Q: The target is a bacterial polymerase beta nucleotidyltransferase domain-containing protein.

Target sequence: MIDLIADNKEKLTKLCEKYDIQSMYVFGSASTDQLYESSDVDILISFKEIPIERYTDNYFLLHEELERLFGRKVDLITERSLTNPYFIRSVEKTKQLLYAA

Starting nanobody: EVQLVESGGGLVQPGGSLTLSCAASGFTISNSISAWYRQAPGKKRELVAGIMSGGSTSYMDSVKGRFTISRDNAKNSVYLQMNSLRAEDTAVYYCATEYRSLSSGGYEKNRPLWGQGTLVTVSS

Folding the sequences together gives this model.
Amino acid sequence: MIDLIADNKEKLTKLCEKYDIQSMYVFGSASTDQLYESSDVDILISFKEIPIERYTDNYFLLHEELERLFGRKVDLITERSLTNPYFIRSVEKTKQLLYAA
Amino acid sequence: EVQLVESGGGLVQPGGSLTLSCAASGFTISNSISAWYRQAPGKKRELVAGIMSGGSTSYMDSVKGRFTISRDNAKNSVYLQMNSLRAEDTAVYYCATEYRSLSSGGYEKNRPLWGQGTLVTVSS
């Protein structure tokens, strides 16, 4: 994971700027140097305050770009959708900051 | 197997109506973000309508008042009702939805899923 992020840092920053990202984290196995070649990448984001139609478009298009950038499947989770306390705990244990506006 | 299948496209005269359907299989679309996109020949794919997990909807300006997006959780489907169709509405229409699943231990998977598209042709 760290090598995957380091190799793509500049491109990732440009995507975050393009799609109105306030913050982006990686979490789970991808954040711990235990990333296997076929492992999905788990990404947690929050958007800047934007209209609902921008939000929808940014969500679907950013996901496509992230999969293209990382060359693997990406789980794209928004902070506003986090409601399961067990999942929240798991995310907090492993999350690492990738981008902050 | 997890997939989205669009249906309801076809040839229609200007001023006519069509209802597009997007049926989800292998997962449940309730509480998911869903959207309809379209792509006309030689044009970029564009967002037509979206529906948030809480039910709030949004529309591109050119379709406001003519198109309605809805979600039917009992049928596990998203719909686009298209009224007062115009030639510029001719495009392949794609359904997109958030695929959400929960594994044992509470770990969530969450990713967009796209359908194959259904062609709408508005022609006199």

A: Every structure and binding outcome here is predicted by a model rather than measured.

Q: Numbering each chain sequentially, round 1 is G50E+L102Y. In the binder's CDR2, G50 grazes target T56, while L102 in CDR3 has no stable partner. What happens?

A: Predicted binding is greatly reduced, and the nanobody cannot be placed reliably. Glutamate may fit poorly near the target's acidic E53 and D57.

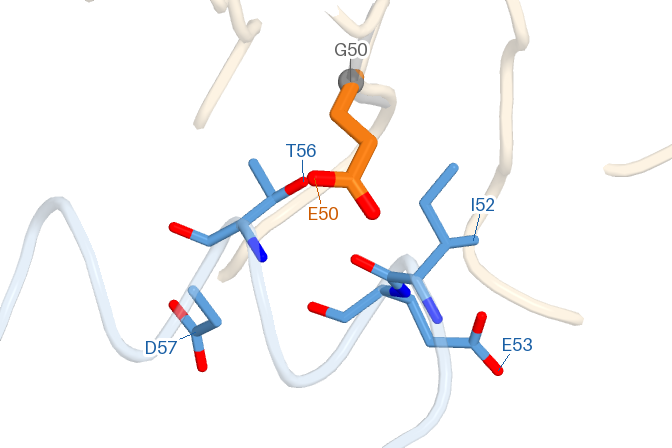
G50E overlaid on the earlier pose near target I52, E53, T56 and D57, with the old side chain gray, the new orange and target residues blue. Here and below, any dashes link polar atoms that lie close in one sampled model; a bond that most other predictions lack is treated as absent in the text.

Q: Round 2 is N110P+P112A in CDR3. N110 hydrogen-bonds to target Y59 and pairs backbones with L76; P112 rests against target Y59, F60 and H63.

A: Predicted affinity falls sharply, leaving no trustworthy complex. Proline lacks an amide hydrogen and restricts the backbone, which could disrupt that pairing.

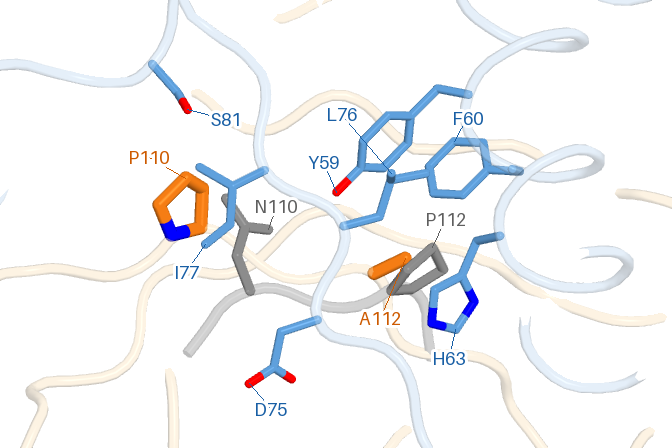
N110P+P112A beside target Y59, F60, H63 and L76.

Q: What about A35I+A96T? These alanines, in CDR1 and CDR3, both touch target F60.

A: It is far inferior by the score, with no settled binding mode. Branched side chains probably crowd the phenyl ring.

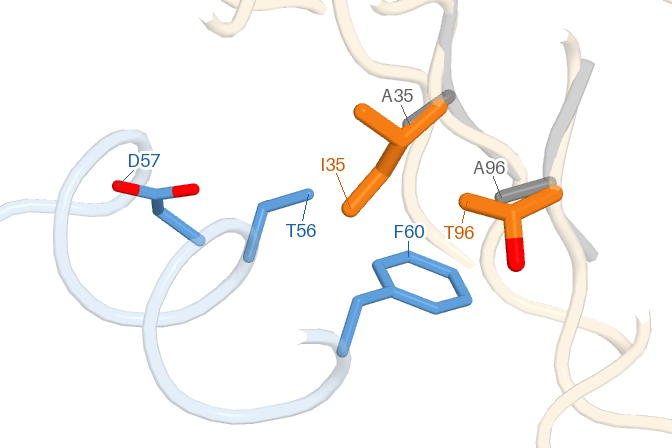
A35I+A96T overlaid on the earlier pose near target T56, D57 and F60.

Q: Round 4 is S58V+K109Y. S58 in CDR2 touches target E53, and K109 in CDR3 forms a salt bridge with target D40.

A: The modelled interaction gets much weaker and its geometry uncertain. Losing a positive charge beside acidic residues is a plausible cause, though valine may contribute.

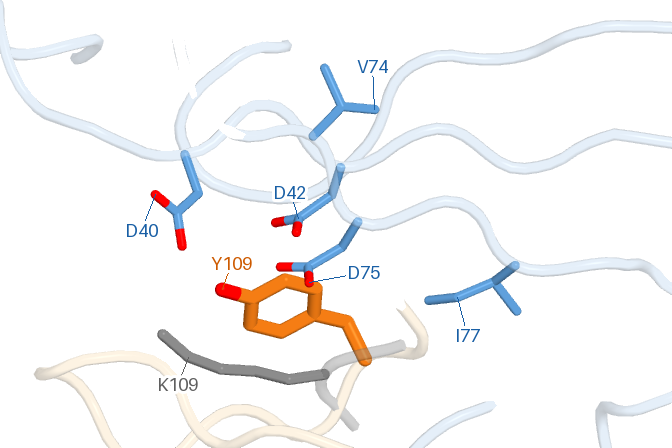
K109Y overlaid on the earlier pose near target D40, D42 and D75.

Q: And M52W+E98W? M52 in CDR2 lies against target I52 and Y55, and E98 in CDR3 against target Y59.

A: This is expected to hurt badly. No reliable arrangement emerges, perhaps because the tryptophans are too bulky.

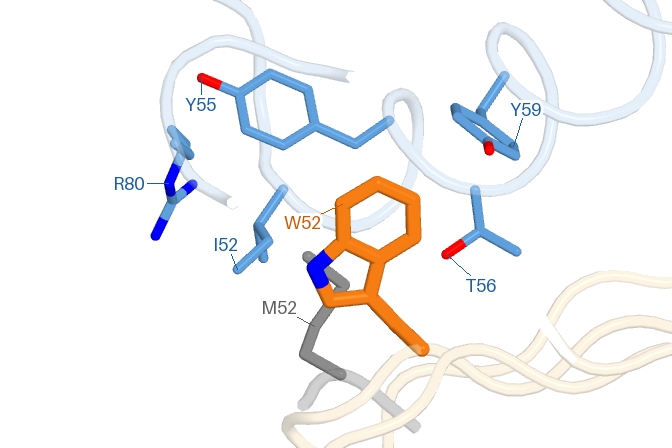
M52W beside target I52, Y55, T56 and Y59.

Q: Round 6 is I33W+E98W, changing CDR1's I33, which touches target F60, along with that same neighbor of target Y59.

A: Predicted affinity falls steeply, without a dependable structure. E98W is common to both rounds, but neither isolates it.

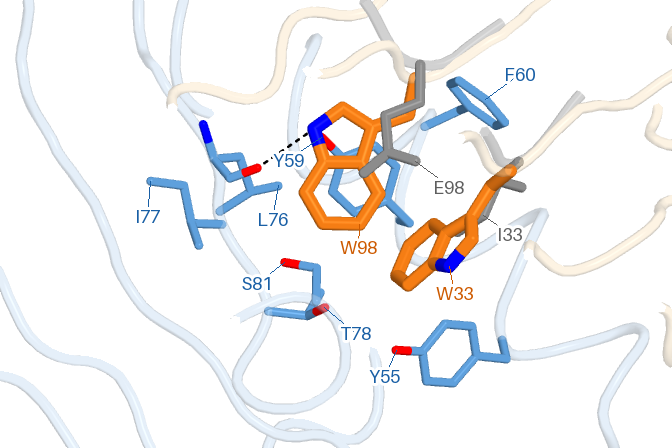
I33W+E98W beside target Y55, Y59 and F60.

Q: What of E108V+R111K in CDR3? E108 touches target F87, and R111 forms salt bridges with target D40 and D75.

A: It is far inferior to the baseline by the score, and its placement is unclear. Lysine keeps the charge, so side-chain shape or the loss of E108 may matter.

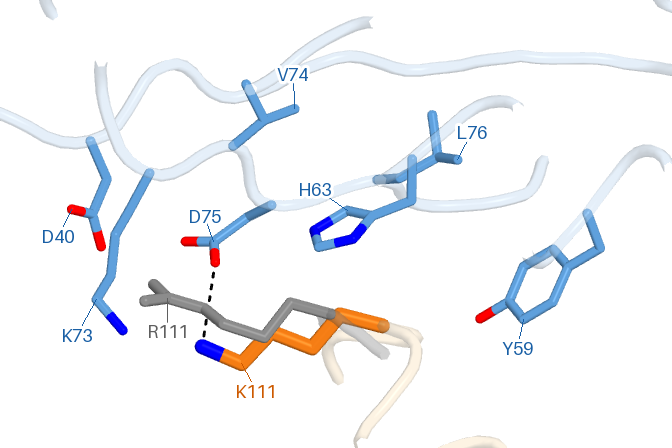
R111K beside target D40, H63, K73 and D75.

Q: Round 8 is S58R+N110D. S58 meets target E53, while N110 contacts target Y59, L76 and I77.

A: Predicted binding is severely reduced, with no convincing pose. Aspartate might be repelled by target D75, or arginine might not fit.

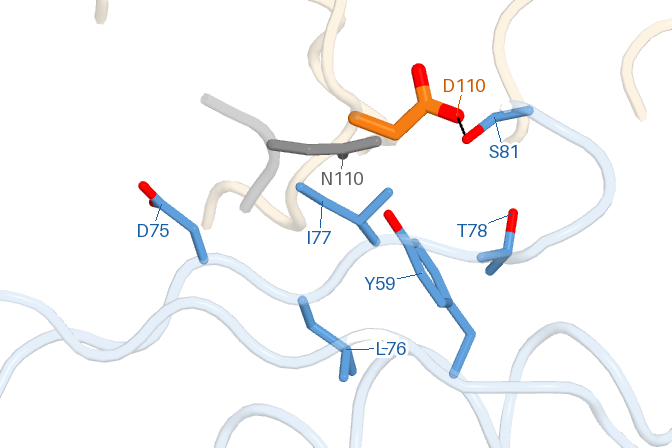
N110D beside target Y59, D75, L76 and I77.

Q: How does A96L+R100L fare? In CDR3, A96 touches target F60 and R100 only brushes target S81.

A: The modelled interaction gets far weaker, and the contacts cannot be read. As in round 3, position 96 may lack room for a larger residue.

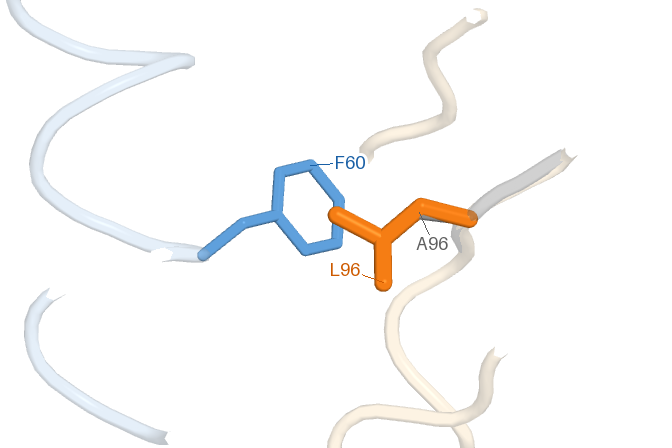
A96L overlaid on the earlier pose near target F60.

Q: Round 10 is E108Y+R111Y, replacing the glutamate on target F87 and the arginine bridging target D40 and D75.

A: The pair is expected to hurt greatly. Without a credible complex, the cause cannot be assigned to either tyrosine.

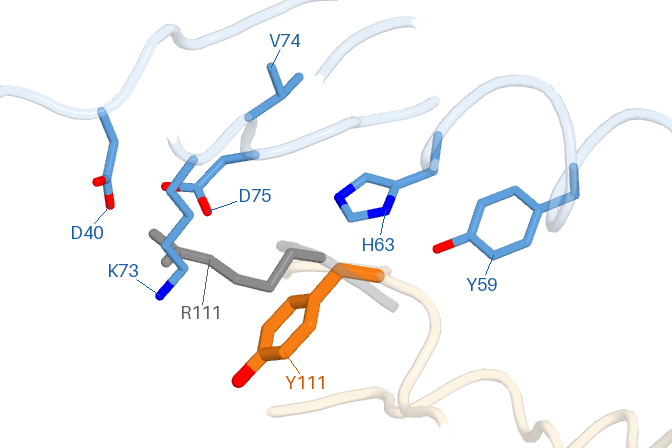
R111Y beside target D40, K73, V74 and D75.

Q: And A35S+R111H, which changes an alanine against target F60 and the same bridging arginine?

A: Predicted affinity falls a long way, and no clear pose remains. A polar serine may suit the phenyl ring poorly, and histidine may not make up for the salt bridges.

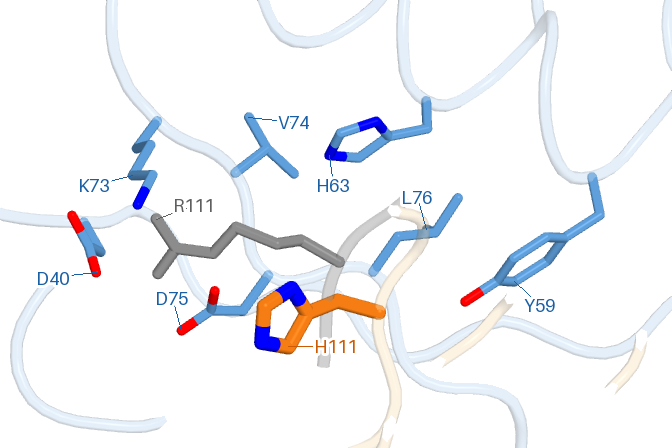
R111H beside target D40, H63, K73 and D75.

Q: Round 12 is I33L+G105S. I33 touches target F60, and G105 in CDR3 skims target Y86.

A: Predicted binding is improved, making this the baseline. L33 reaches target Y55, T56 and Y59 as well as F60, while S105 has no lasting contact. Leucine's different branching probably fills this aromatic patch better, although it is not tested alone.

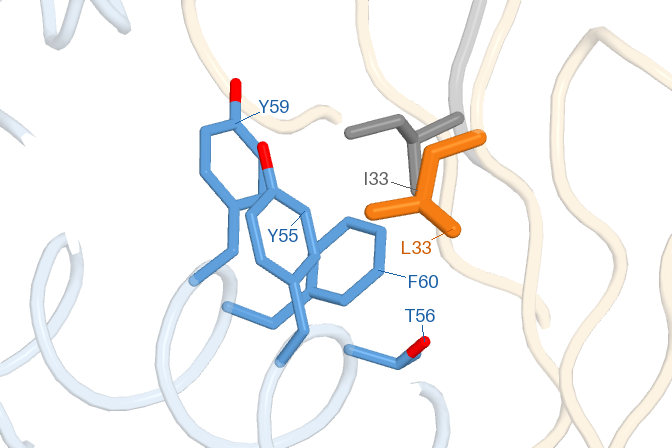
I33L beside target Y55, T56, Y59 and F60.

Q: Next comes E98D+Y107R. E98 touches target Y59; Y107 in CDR3 leans on target F87 and hydrogen-bonds to S90.

A: The modelled interaction gets weaker, so the baseline stays. D98 and R107 still touch Y59 and F87 respectively, but the S90 bond disappears. Binder L33 and N110 also lose target Y59, and R111 loses target H63, suggesting a wider loosening.

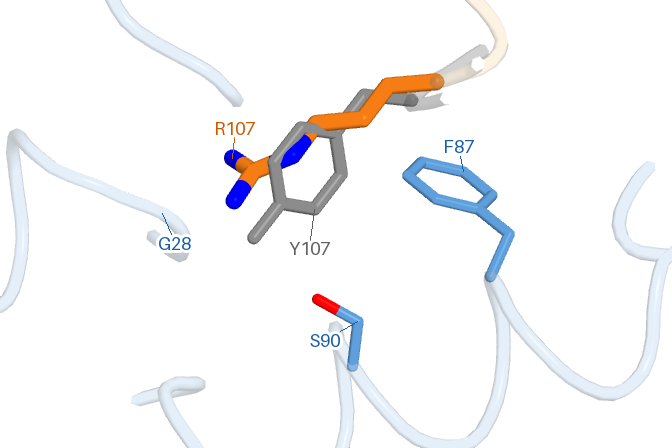
Y107R beside target G28, F87 and S90.

Q: Round 14 is R111Y+P112A. Besides its salt bridges, R111 touches target H63 and K73; P112 meets target Y59, F60 and H63.

A: Predicted affinity rises, and both replacements are kept. Y111 hydrogen-bonds to target D40 and lies along K73, V74 and D75, while A112 retains F60 and H63. Binder N110 trades its Y59 bond for a backbone hydrogen bond with target D75.

Each replacement appears earlier in a much inferior pair, so context matters. Alanine may free the loop to seat the tyrosine.

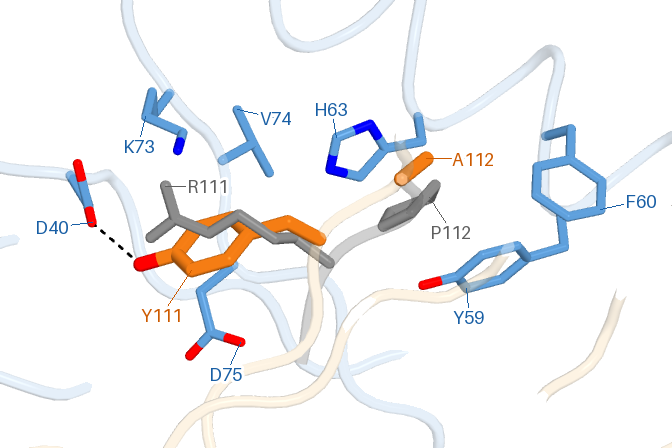
R111Y+P112A beside target D40, F60, H63, K73, V74 and D75.

Q: What about S34Y+Y107I? S34 in CDR1 hardly reaches target F60, and Y107 rests on target F87 and S90.

A: It is far inferior by the score, with an unresolved binding mode. Bulk at 34 or the lost aromatic ring at 107 could be responsible.

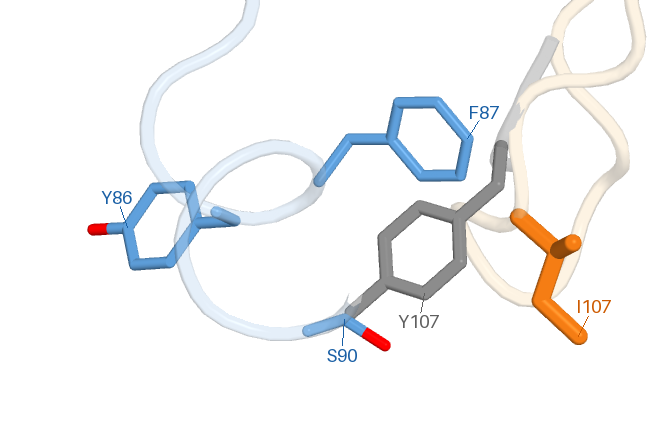
Y107I beside target Y86, F87 and S90.

Q: Round 16 is T28S+N110T. T28 in CDR1 has no regular partner; N110 makes backbone hydrogen bonds with target D75 and L76 and touches I77.

A: This is expected to help and becomes the baseline. T110 keeps both bonds but loses I77, and S28 stays unengaged. The contacts do not explain the gain.

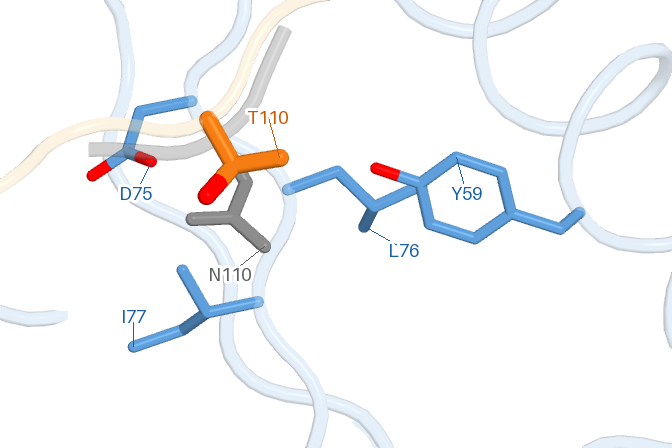
N110T beside target Y59, D75, L76 and I77.

Q: And S56E+T57P in CDR2? S56 just grazes target I52, and T57 makes no consistent contact.

A: The modelled interaction gets stronger, and both are carried forward. E56 now rests on I52, while P57 has no partner. Binder M60 gains target E53, and Y107 gains target Y86. The longer side chain may add packing while proline steadies the loop.

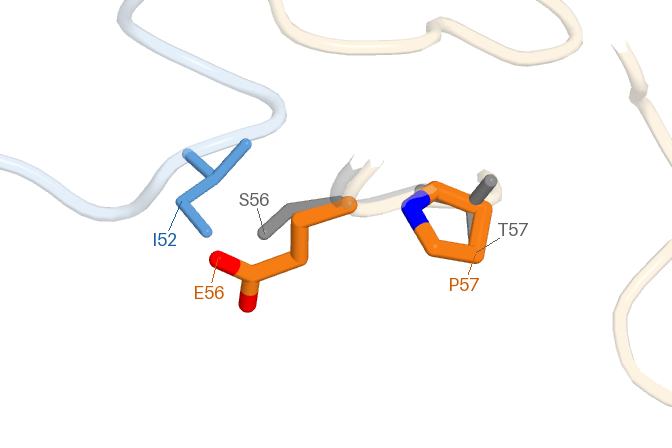
S56E+T57P beside target I52.

Q: Round 18 is K109R+A112L. K109 forms salt bridges with target D40 and D42, and A112 touches target F60 and H63.

A: Predicted binding is essentially unchanged, so neither is adopted. R109 preserves the bridges, L112 also reaches target E64, and binder E98 gains a hydrogen bond to target Y59. Either positive side chain seems to serve at 109, and extra contacts need not bring a benefit.

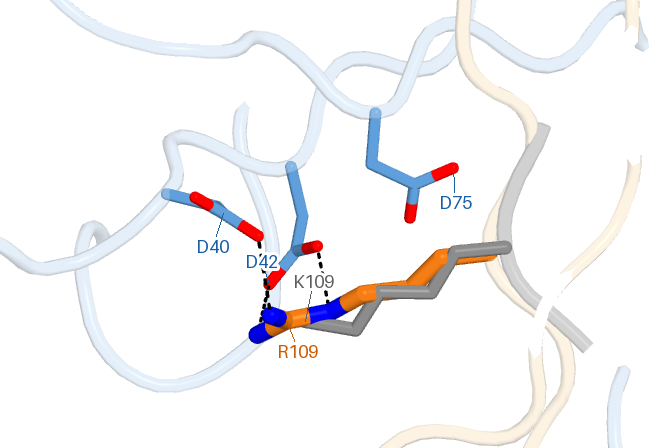
K109R beside target D40, D42 and D75.

Q: Which design is best overall?

A: The round 17 design, T28S+I33L+S56E+T57P+G105S+N110T+R111Y+P112A, is far superior to the start by the score, and its interface is confidently predicted.

Final sequence: EVQLVESGGGLVQPGGSLTLSCAASGFSISNSLSAWYRQAPGKKRELVAGIMSGGEPSYMDSVKGRFTISRDNAKNSVYLQMNSLRAEDTAVYYCATEYRSLSSSGYEKTYALWGQGTLVTVSS

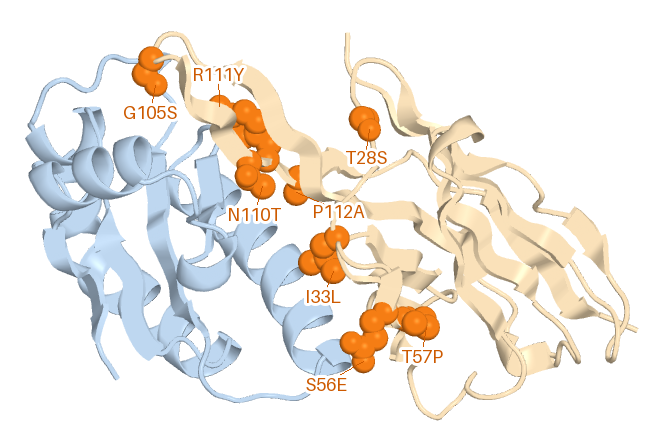
The whole final complex, with the target pale blue, the binder pale orange and side chains that differ from the start as orange spheres.

Q: What does this target want from a binder?

A: The predictions favor a snug enclosure of target F60, built from binder L33, small alanines at 35 and 96, framework Y37 and W114, and alanine or possibly leucine at 112. Around it, Y37 hydrogen-bonds to target D57, R45 pairs with target E64, and binder L47, M52, E56, S58 and M60 cover the helix bearing target I52 and E53.

In CDR3, they favor tyrosine at 107 against target Y86 and F87, a positive charge at 109 facing target D40 and D42, threonine at 110 pairing backbones with target L76, and tyrosine at 111 once P112 is replaced.

They disfavor added bulk around target F60, tryptophan at 98, and proline or aspartate at 110. Because the replacements all come in pairs, each single-position preference remains an inference.